# Fitting a nanobody to the copper chaperone CopZ

How does a binder grip a surface that offers few large hydrophobic side chains and carries charges of both signs? That is the problem at this site on CopZ, a bacterial copper chaperone. Glycines, alanines and two cysteines make up much of it, with lysines along one helix and acidic residues in a second stretch. A nanobody has to follow this low relief while finding suitable partners for the polar groups it covers.

The target sequence: MAVATIEVQGMTCQGCVKSVTKALQAVDGVTSTDVSLEKNQATVTYEEGKTTVSDLKLAIEDAGYDVA

The starting nanobody: QVQLVESGGGLVQAGGSLRLSCAASGFKRKKVNIYWYRQAPGKEREWVAAIFSFLGLTEYADSVKGRFTISRDNAKNTVYLQMNSLKPEDTAVYYCYVYRSEDYWGQGTQVTVSA

The predicted pose of the binder on its target:
């Protein structure tokens, strides 16, 4: 298990947290997510053998947000 | 160039309906989340509704739930806001908004609901 903290730009309302959460949860190997609107961050716990930080960032981009 | 163009505003009596349109063009990335905001005279701009590219999720401010419906026509790159059971307190300029690398706001469309 590993933990990544990803900066997410473009979260402007409470629905954004839900959208990012569901996009990350759809990635195989993600076990938990904590998306903070206040911090502009997603903290993701994942299985290193199933996915990577790059895959998580791509999932967020594909959901319509920018990652730093 | 990025453009957001709102249309469909007007004058309507309380209890009536209007459908607003937001035509979005010029985005390099087609996956954008689209938001409706509104601003009444003397008040701060407030969020009304959102439609998300992921799974077509929708969200609404509590003040409009059950009355407003947001939808998207991907073939036309257009988002609609169907406003039913309008109240005088819904009177505002309605703005379409996108964030992708920077903020994009439309010019706004006036909605006026008379008693």
């Amino acid at each position: 298990m590993a933990v990544a903290t990803i900066e997410v730009q473009g979260m402007t309302c409470q629905g954004c947290v839900k959208s990012v959460t569901k996009a990350l949860q759809a990635v195989d190997g993600v076990t938990s997510t904590d998306v903070s609107l206040e911090k502009n961050q997603a903290t993701v716990t994942y299985e290193e053998g199933k996915t990577t930080v790059s895959d998580l960032k791509l999932a967020i981009e594909d959901a319509g947000y920018d990652v730093a | 160039q990025v453009q957001l163009v709102e249309s469909g505003g007007g004058l309507v009596q309380a209890g009536g309906s209007l459908r607003l349109s937001c035509a979005a063009s010029g985005f390099k990335r087609k996956k954008v989340n689209i938001y409706w905001y509104r601003q009444a005279p003397g008040k701060e701009r407030e969020w009304v509704a959102a439609i998300f590219s992921f799974l077509g999720l929708t969200e609404y401010a509590d003040s409009v739930k059950g009355r407003f419906t947001i939808s998207r026509d991907n073939a036309k790159n257009t988002v609609y806001l169907q406003m039913n059971s309008l109240k005088p307190e819904d009177t505002a300029v309605y703005y379409c908004y996108v964030y992708r690398s920077e903020d994009y706001w439309g010019q706004g469309t006036q909605v006026t609901v008379s008693a």

All structures and outcomes here are computed, with effects on binding predicted from modelled interfaces rather than measured. Each variant is built on, and compared with, the best design so far, called the baseline. Changes are always in the binder, and numbering runs sequentially along each chain instead of following an antibody scheme.

## K31N

In CDR1, K31 rests against CopZ's D62. What happens with a shorter, neutral asparagine there?

Predicted binding is about the same, and the baseline stays. N31 keeps the contact and adds a hydrogen bond to that aspartate's backbone, while the binder's R29 and R100 lose their salt bridges to target E61. The gain and losses may offset each other.

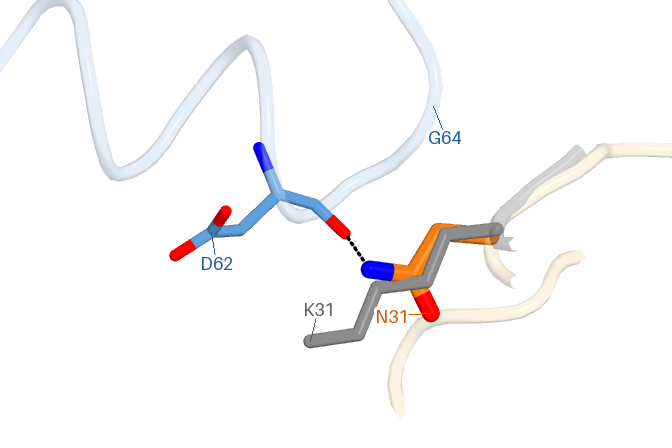
K31N beside target D62 and G64, with the old side chain in gray, the new one in orange and target residues in blue. In every panel, a dashed line is a polar contact in that particular model; only those that persist from model to model count as bonds in the text.

## F52I, Y99F and R100D

The binder's F52 covers target G15, C16 and S19, and its Y99 meets target Q9 and G10. Its R100 forms salt bridges with CopZ's E61 and D66. How do isoleucine, phenylalanine and aspartate compare?

This variant is a far poorer predicted binder, with no reliable placement on CopZ. Putting a negative charge beside two acidic residues is a plausible cause, though none of the changes is isolated.

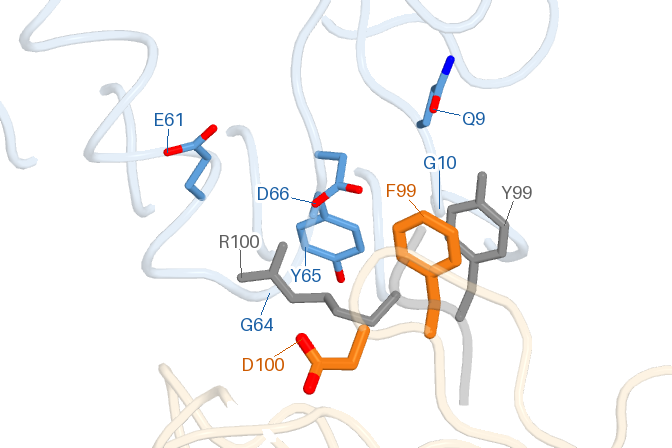
Y99F and R100D with target Q9, G10, E61 and D66.

## F54E

F54, in CDR2, lies against CopZ's K22, A23 and A63. What does trading its ring for glutamate do?

The change is expected to hurt, and the binding geometry becomes uncertain. Glutamate could in principle pair with the lysine, but the two alanines probably call for a nonpolar partner.

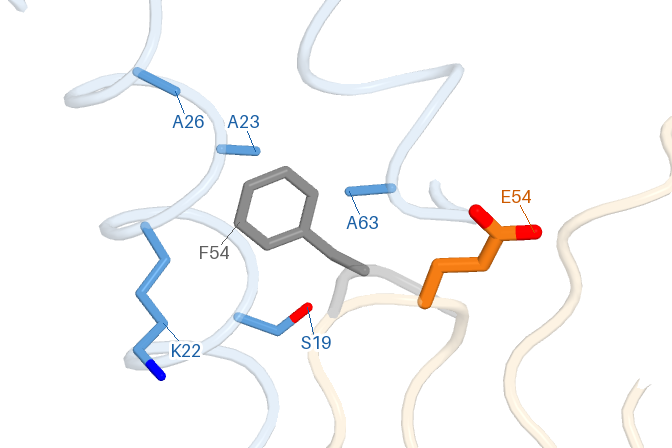
F54E near target K22, A23 and A63.

## F54L, L57I and S101T

Like F54, the binder's L57 touches target K22, while its S101 backbone hydrogen-bonds to target D66. How does CopZ take to leucine, isoleucine and threonine at these positions?

The variant underperforms badly in silico and finds no convincing pose. The changes look mild, but losing a flat ring and adding branches near the backbone could both disturb the fit.

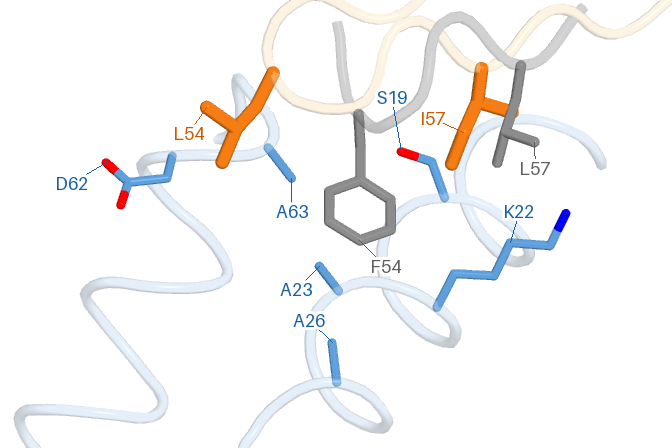
F54L and L57I with target S19, K22, A23 and A63.

## R29L, K31Y and F52L

R29 pairs with CopZ's E61 and D66, K31 touches its D62, and F52 covers the helix around its C16. What if they become leucine, tyrosine and leucine?

The result is a much poorer predicted binder whose contacts cannot be trusted. Removing two positive charges beside the acidic stretch may contribute, as may losing the ring.

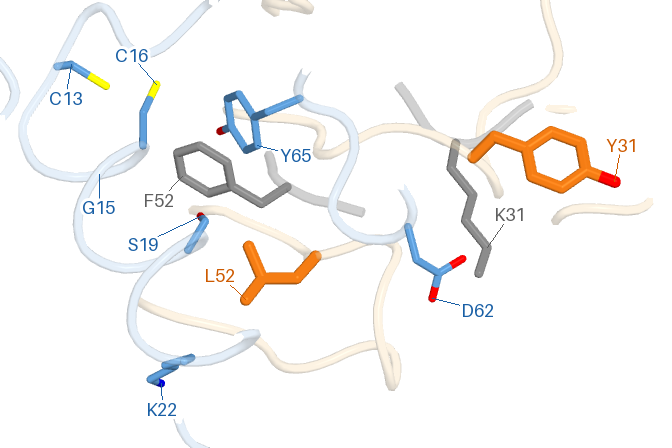
F52L and K31Y with target G15, C16, S19 and D62.

## S53A, L57R and S101R

S53 hydrogen-bonds to the backbone of target A63, while L57 and S101 meet target K22 and D66. What comes of an alanine and two arginines?

Together they are expected to hurt, and no clear binding mode emerges. One possibility is repulsion between the new R57 and CopZ's lysines.

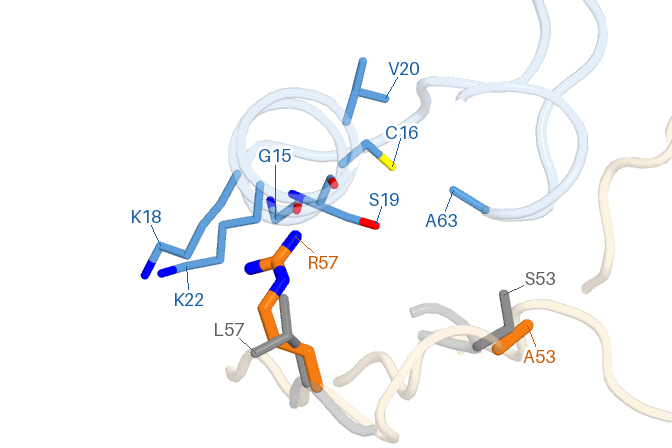
L57R and S53A, laid onto the earlier design's pose, near target K18, K22 and A63.

## F52L, F54I and R100D

F52 and F54 lie on CopZ's helices, and R100 engages its acidic stretch. How do two aliphatic side chains and an aspartate perform instead?

They underperform in silico, leaving the nanobody's position unresolved. Both the lost aromatic packing and the reversed charge are reasonable suspects.

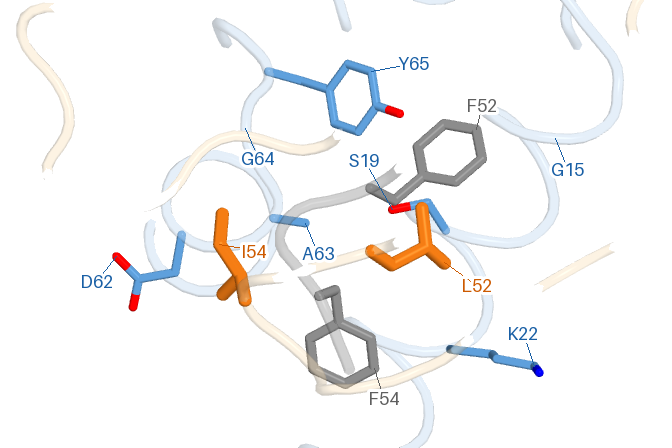
F54I and F52L with target G15, S19, K22 and A63.

## N33G, Y35F and Y99L

N33 hydrogen-bonds to CopZ's Y65 and A63 backbone, Y35 sits against its C13 and C16, and Y99 meets its Q9 and G10. What follows when all three lose their polar groups?

The combination is expected to hurt considerably, and the complex has no dependable structure. Glycine cannot make asparagine's side-chain hydrogen bonds and may loosen the loop, but its share of the effect is unknown.

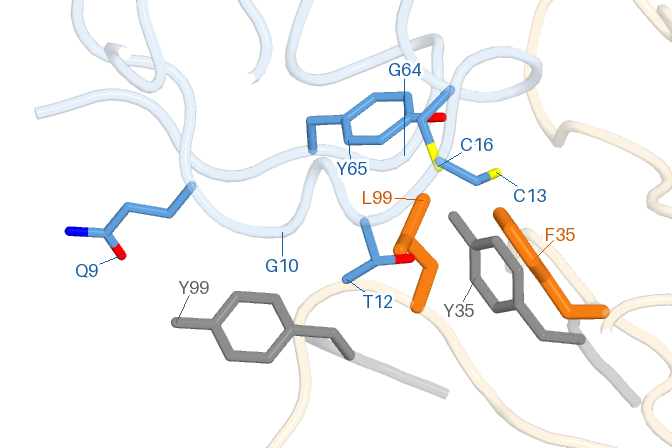
Y99L and Y35F with target Q9, G10, C13 and C16.

## R29V, K31H and Y35E

R29 and K31 face CopZ's acidic residues, and Y35 faces its cysteines. Where do valine, histidine and glutamate leave the design?

It is a far poorer predicted binder, without a settled pose. Making CDR1 more negative near an acidic surface could be responsible. The starting nanobody remains the baseline.

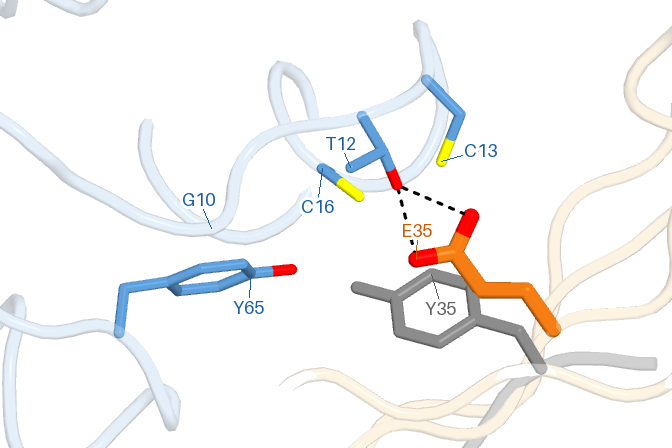
Y35E among target T12, C13, C16 and Y65.

## V32Y, L55D and L57S

V32 and L55 make no consistent contact with CopZ, while L57 leans on its K22. What do tyrosine, aspartate and serine bring?

This variant outperforms the baseline in silico, and all three changes carry forward. D55 forms a salt bridge with target K22, which S57 now only grazes. Y32 brushes target G64, and the binder's E59 stops packing against target K18. The new charge pair is an appealing explanation, though it is not tested alone.

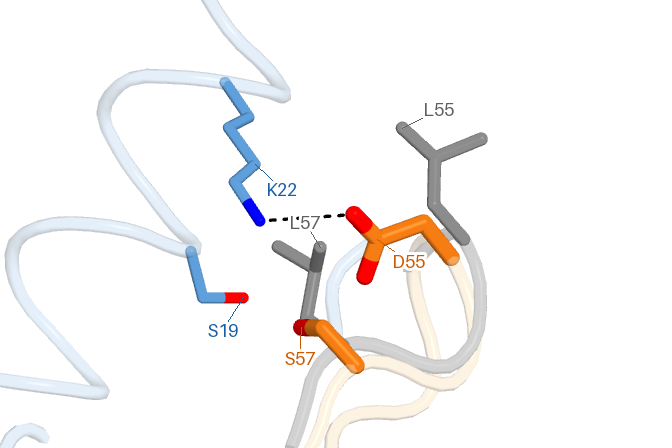
L57S and L55D beside target S19 and K22.

## S53V

S53 offers a hydrogen bond to the backbone of CopZ's A63. What happens when valine replaces it?

The design becomes a better predicted binder and the new baseline. V53 gives up the hydrogen bond and nestles against the same alanine. Nonpolar contact may be worth more here than a bond that serine could also make with water.

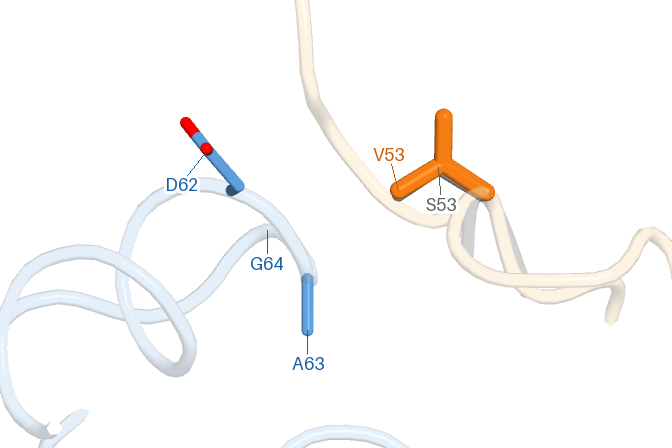
S53V next to target D62, A63 and G64.

## R29N, S57D and R100Y

R29 and R100 both pair with target E61 and D66, and S57 skims target K22. What is the effect of replacing both arginines and adding an aspartate?

The variant underperforms in silico. D57 gains salt bridges to target K18 and K22, K31 gains one to target D62, and Y99 hydrogen-bonds to target D66. However, N29 and Y100 make no lasting contact, and the binder's S101 loses its backbone hydrogen bond. The new pairs apparently cannot replace the arginines' hold.

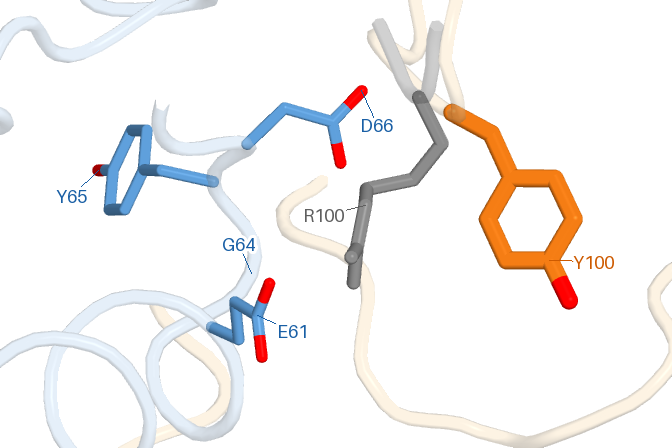
R100Y with target E61, G64, Y65 and D66.

## Y35R

Y35 rests on CopZ's C13 and C16. How does arginine fare in its place?

It is expected to hurt greatly. R35 hydrogen-bonds to target T12 and the G10 backbone, and of the cysteines it keeps only C16. Partly burying a charge with no acidic partner may cost more than those bonds return.

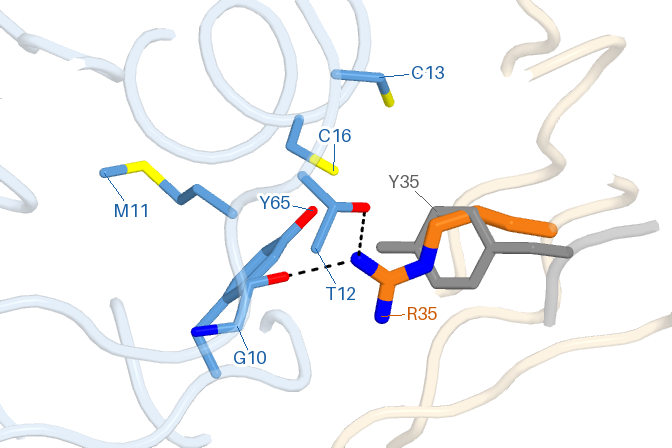
Y35R among target G10, T12, C13 and C16.

## Y35H

The baseline still has Y35 against the two target cysteines. What about histidine?

This change gives a better predicted binder and is kept. H35 only lightly touches target T12, C13 and C16, while the binder's S57 and S101 gain hydrogen bonds to target K22 and D66, respectively. A smaller, mostly neutral ring may let the rest of the interface settle closer.

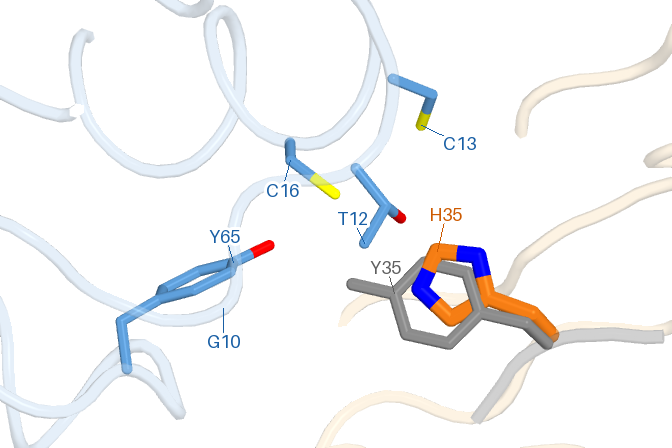
Y35H beside target T12, C13 and C16.

## R29H, I34E and H35Y

R29 now pairs with target E61, I34 has no regular contact with CopZ, and H35 skims the cysteines. What if they become histidine, glutamate and tyrosine?

The variant underperforms by a wide margin in silico. Y35 regains the cysteine packing and the binder's Y37 hydrogen-bonds to target T12, but H29 disengages, and the binder's K31, S57 and R100 each lose contacts. Position 34 usually points into a nanobody's core, so glutamate there may distort the loop.

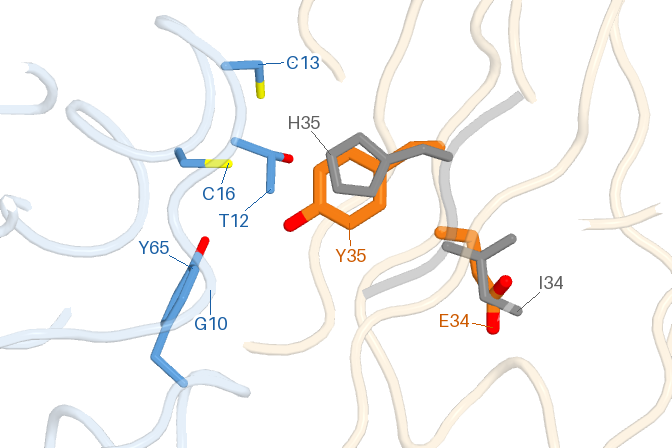
H35Y and I34E with target T12, C13 and C16.

## Y97S

Y97, in CDR3, just grazes CopZ's T12. What does shrinking it to serine do?

It yields a much poorer predicted binder. S97 loses touch with the target, and the binder's R29, K31 and Y99 lose their contacts with target E61, D62 and Q9, respectively. The tyrosine probably supports the surrounding loops, a role its light target contact would not reveal.

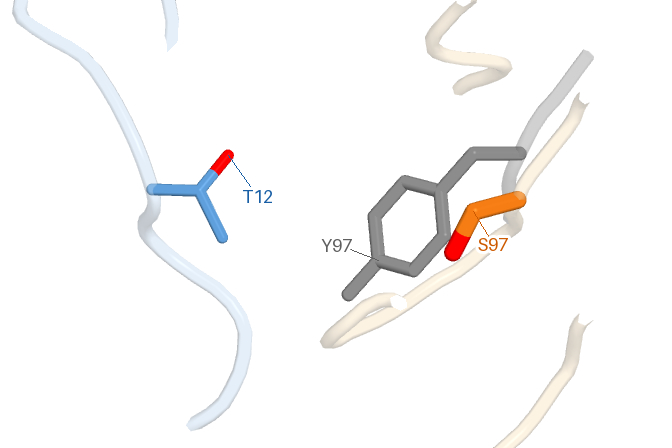
Y97S beside target T12.

## Y99S, E102G and D103E

Y99 lies against target Q9 and G10, while the binder's E102 and D103 have no stable contact with CopZ. How does CDR3 behave with serine, glycine and glutamate?

The variant outperforms the baseline in silico and replaces it. S99 keeps the contact with target G10, and R100 gains packing against target Y65. Less bulk, more flexibility or less negative charge could each help CDR3 settle, and this variant cannot separate them.

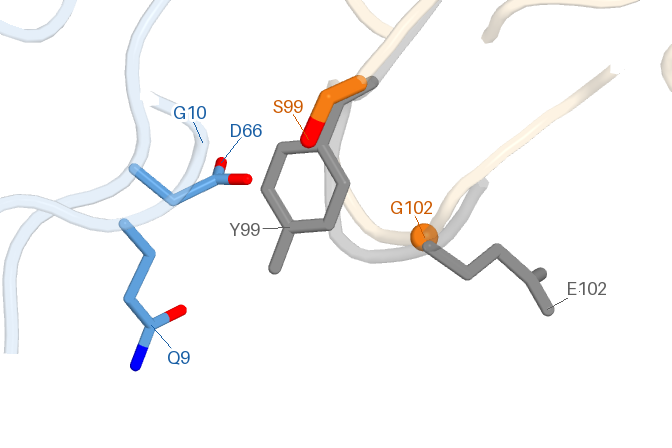
Y99S and E102G with target Q9, G10 and D66.

## R29S, I34E and H35Y

R29 still pairs with target E61, I34 stays off the interface, and H35 brushes the cysteines. What do serine, glutamate and tyrosine do on this baseline?

They are expected to hurt. S29 and E34 make no persistent contact, and Y35 presses on target C16. The binder's N33 and W47 lose packing on target Y65 and C13, and its R100 loses the bridge to target E61. A missing arginine and a buried charge are again plausible causes.

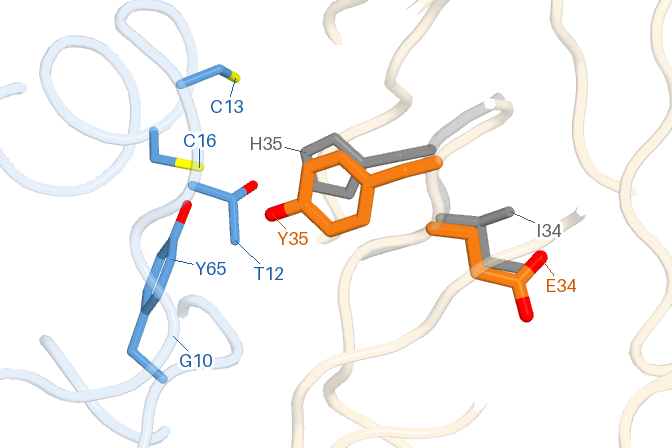
H35Y and I34E near target C13, C16 and Y65.

## F54I, Y97L and S99A

F54 spans CopZ's K22, A23 and A63, Y97 now sits against its T12, and S99 meets its G10. What results from making all three aliphatic?

The variant is a far poorer predicted binder. I54 keeps the alanines but loses the lysine, L97 hardly reaches the threonine, and A99 keeps the glycine. The binder's R100 and S101 gain packing on target D66, but its K31, S57 and R100 lose other contacts. Removing the rings is the likely problem, in line with the single changes at 54 and 97.

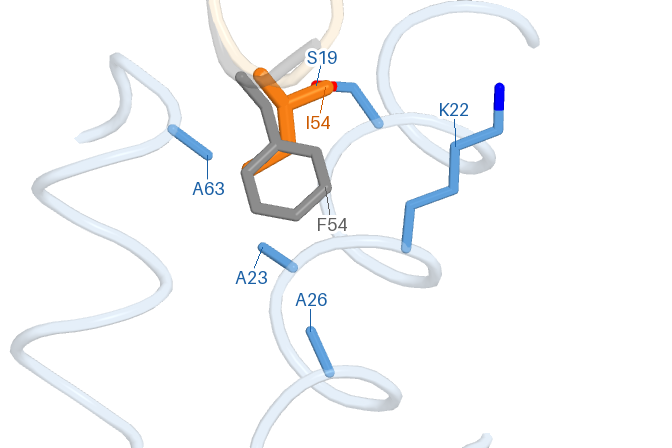
F54I with target K22, A23 and A63.

## The final design

The best design is the one produced by Y99S, E102G and D103E, which also carries V32Y, Y35H, S53V, L55D and L57S. It is a far better predicted binder than the start, with a confidently modelled interface.

Its sequence: QVQLVESGGGLVQAGGSLRLSCAASGFKRKKYNIHWYRQAPGKEREWVAAIFVFDGSTEYADSVKGRFTISRDNAKNTVYLQMNSLKPEDTAVYYCYVSRSGEYWGQGTQVTVSA

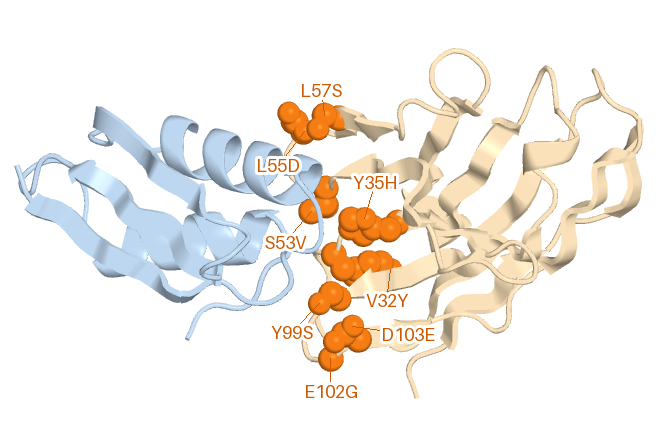
The final complex, with CopZ in pale blue, the nanobody in pale orange and the side chains that differ from the start as orange spheres.

## What CopZ wants from a binder

Over CopZ's helices, the predictions favor nonpolar cover: phenylalanines at binder positions 52 and 54, with valine between them. Single changes support the choices at 53 and 54, while F52 is only ever changed in combination.

They also favor matched charges. The binder's D55 and E59 pair with target K22 and K18, with a small polar S57 alongside. Its R29 and R100 meet target E61, and its R100 and S101 hold target D66. Between these regions, the binder's N33 hydrogen-bonds to target A63 and Y65.

Near the cysteine loop, the preferred binder has histidine at 35, retains W47 and Y97, and needs no more than serine at 99. The predictions argue against arginine at 35, glutamate at 54 and serine at 97. On the weaker evidence of combined changes, they also discourage charging position 34 or giving up the arginines at 29 and 100.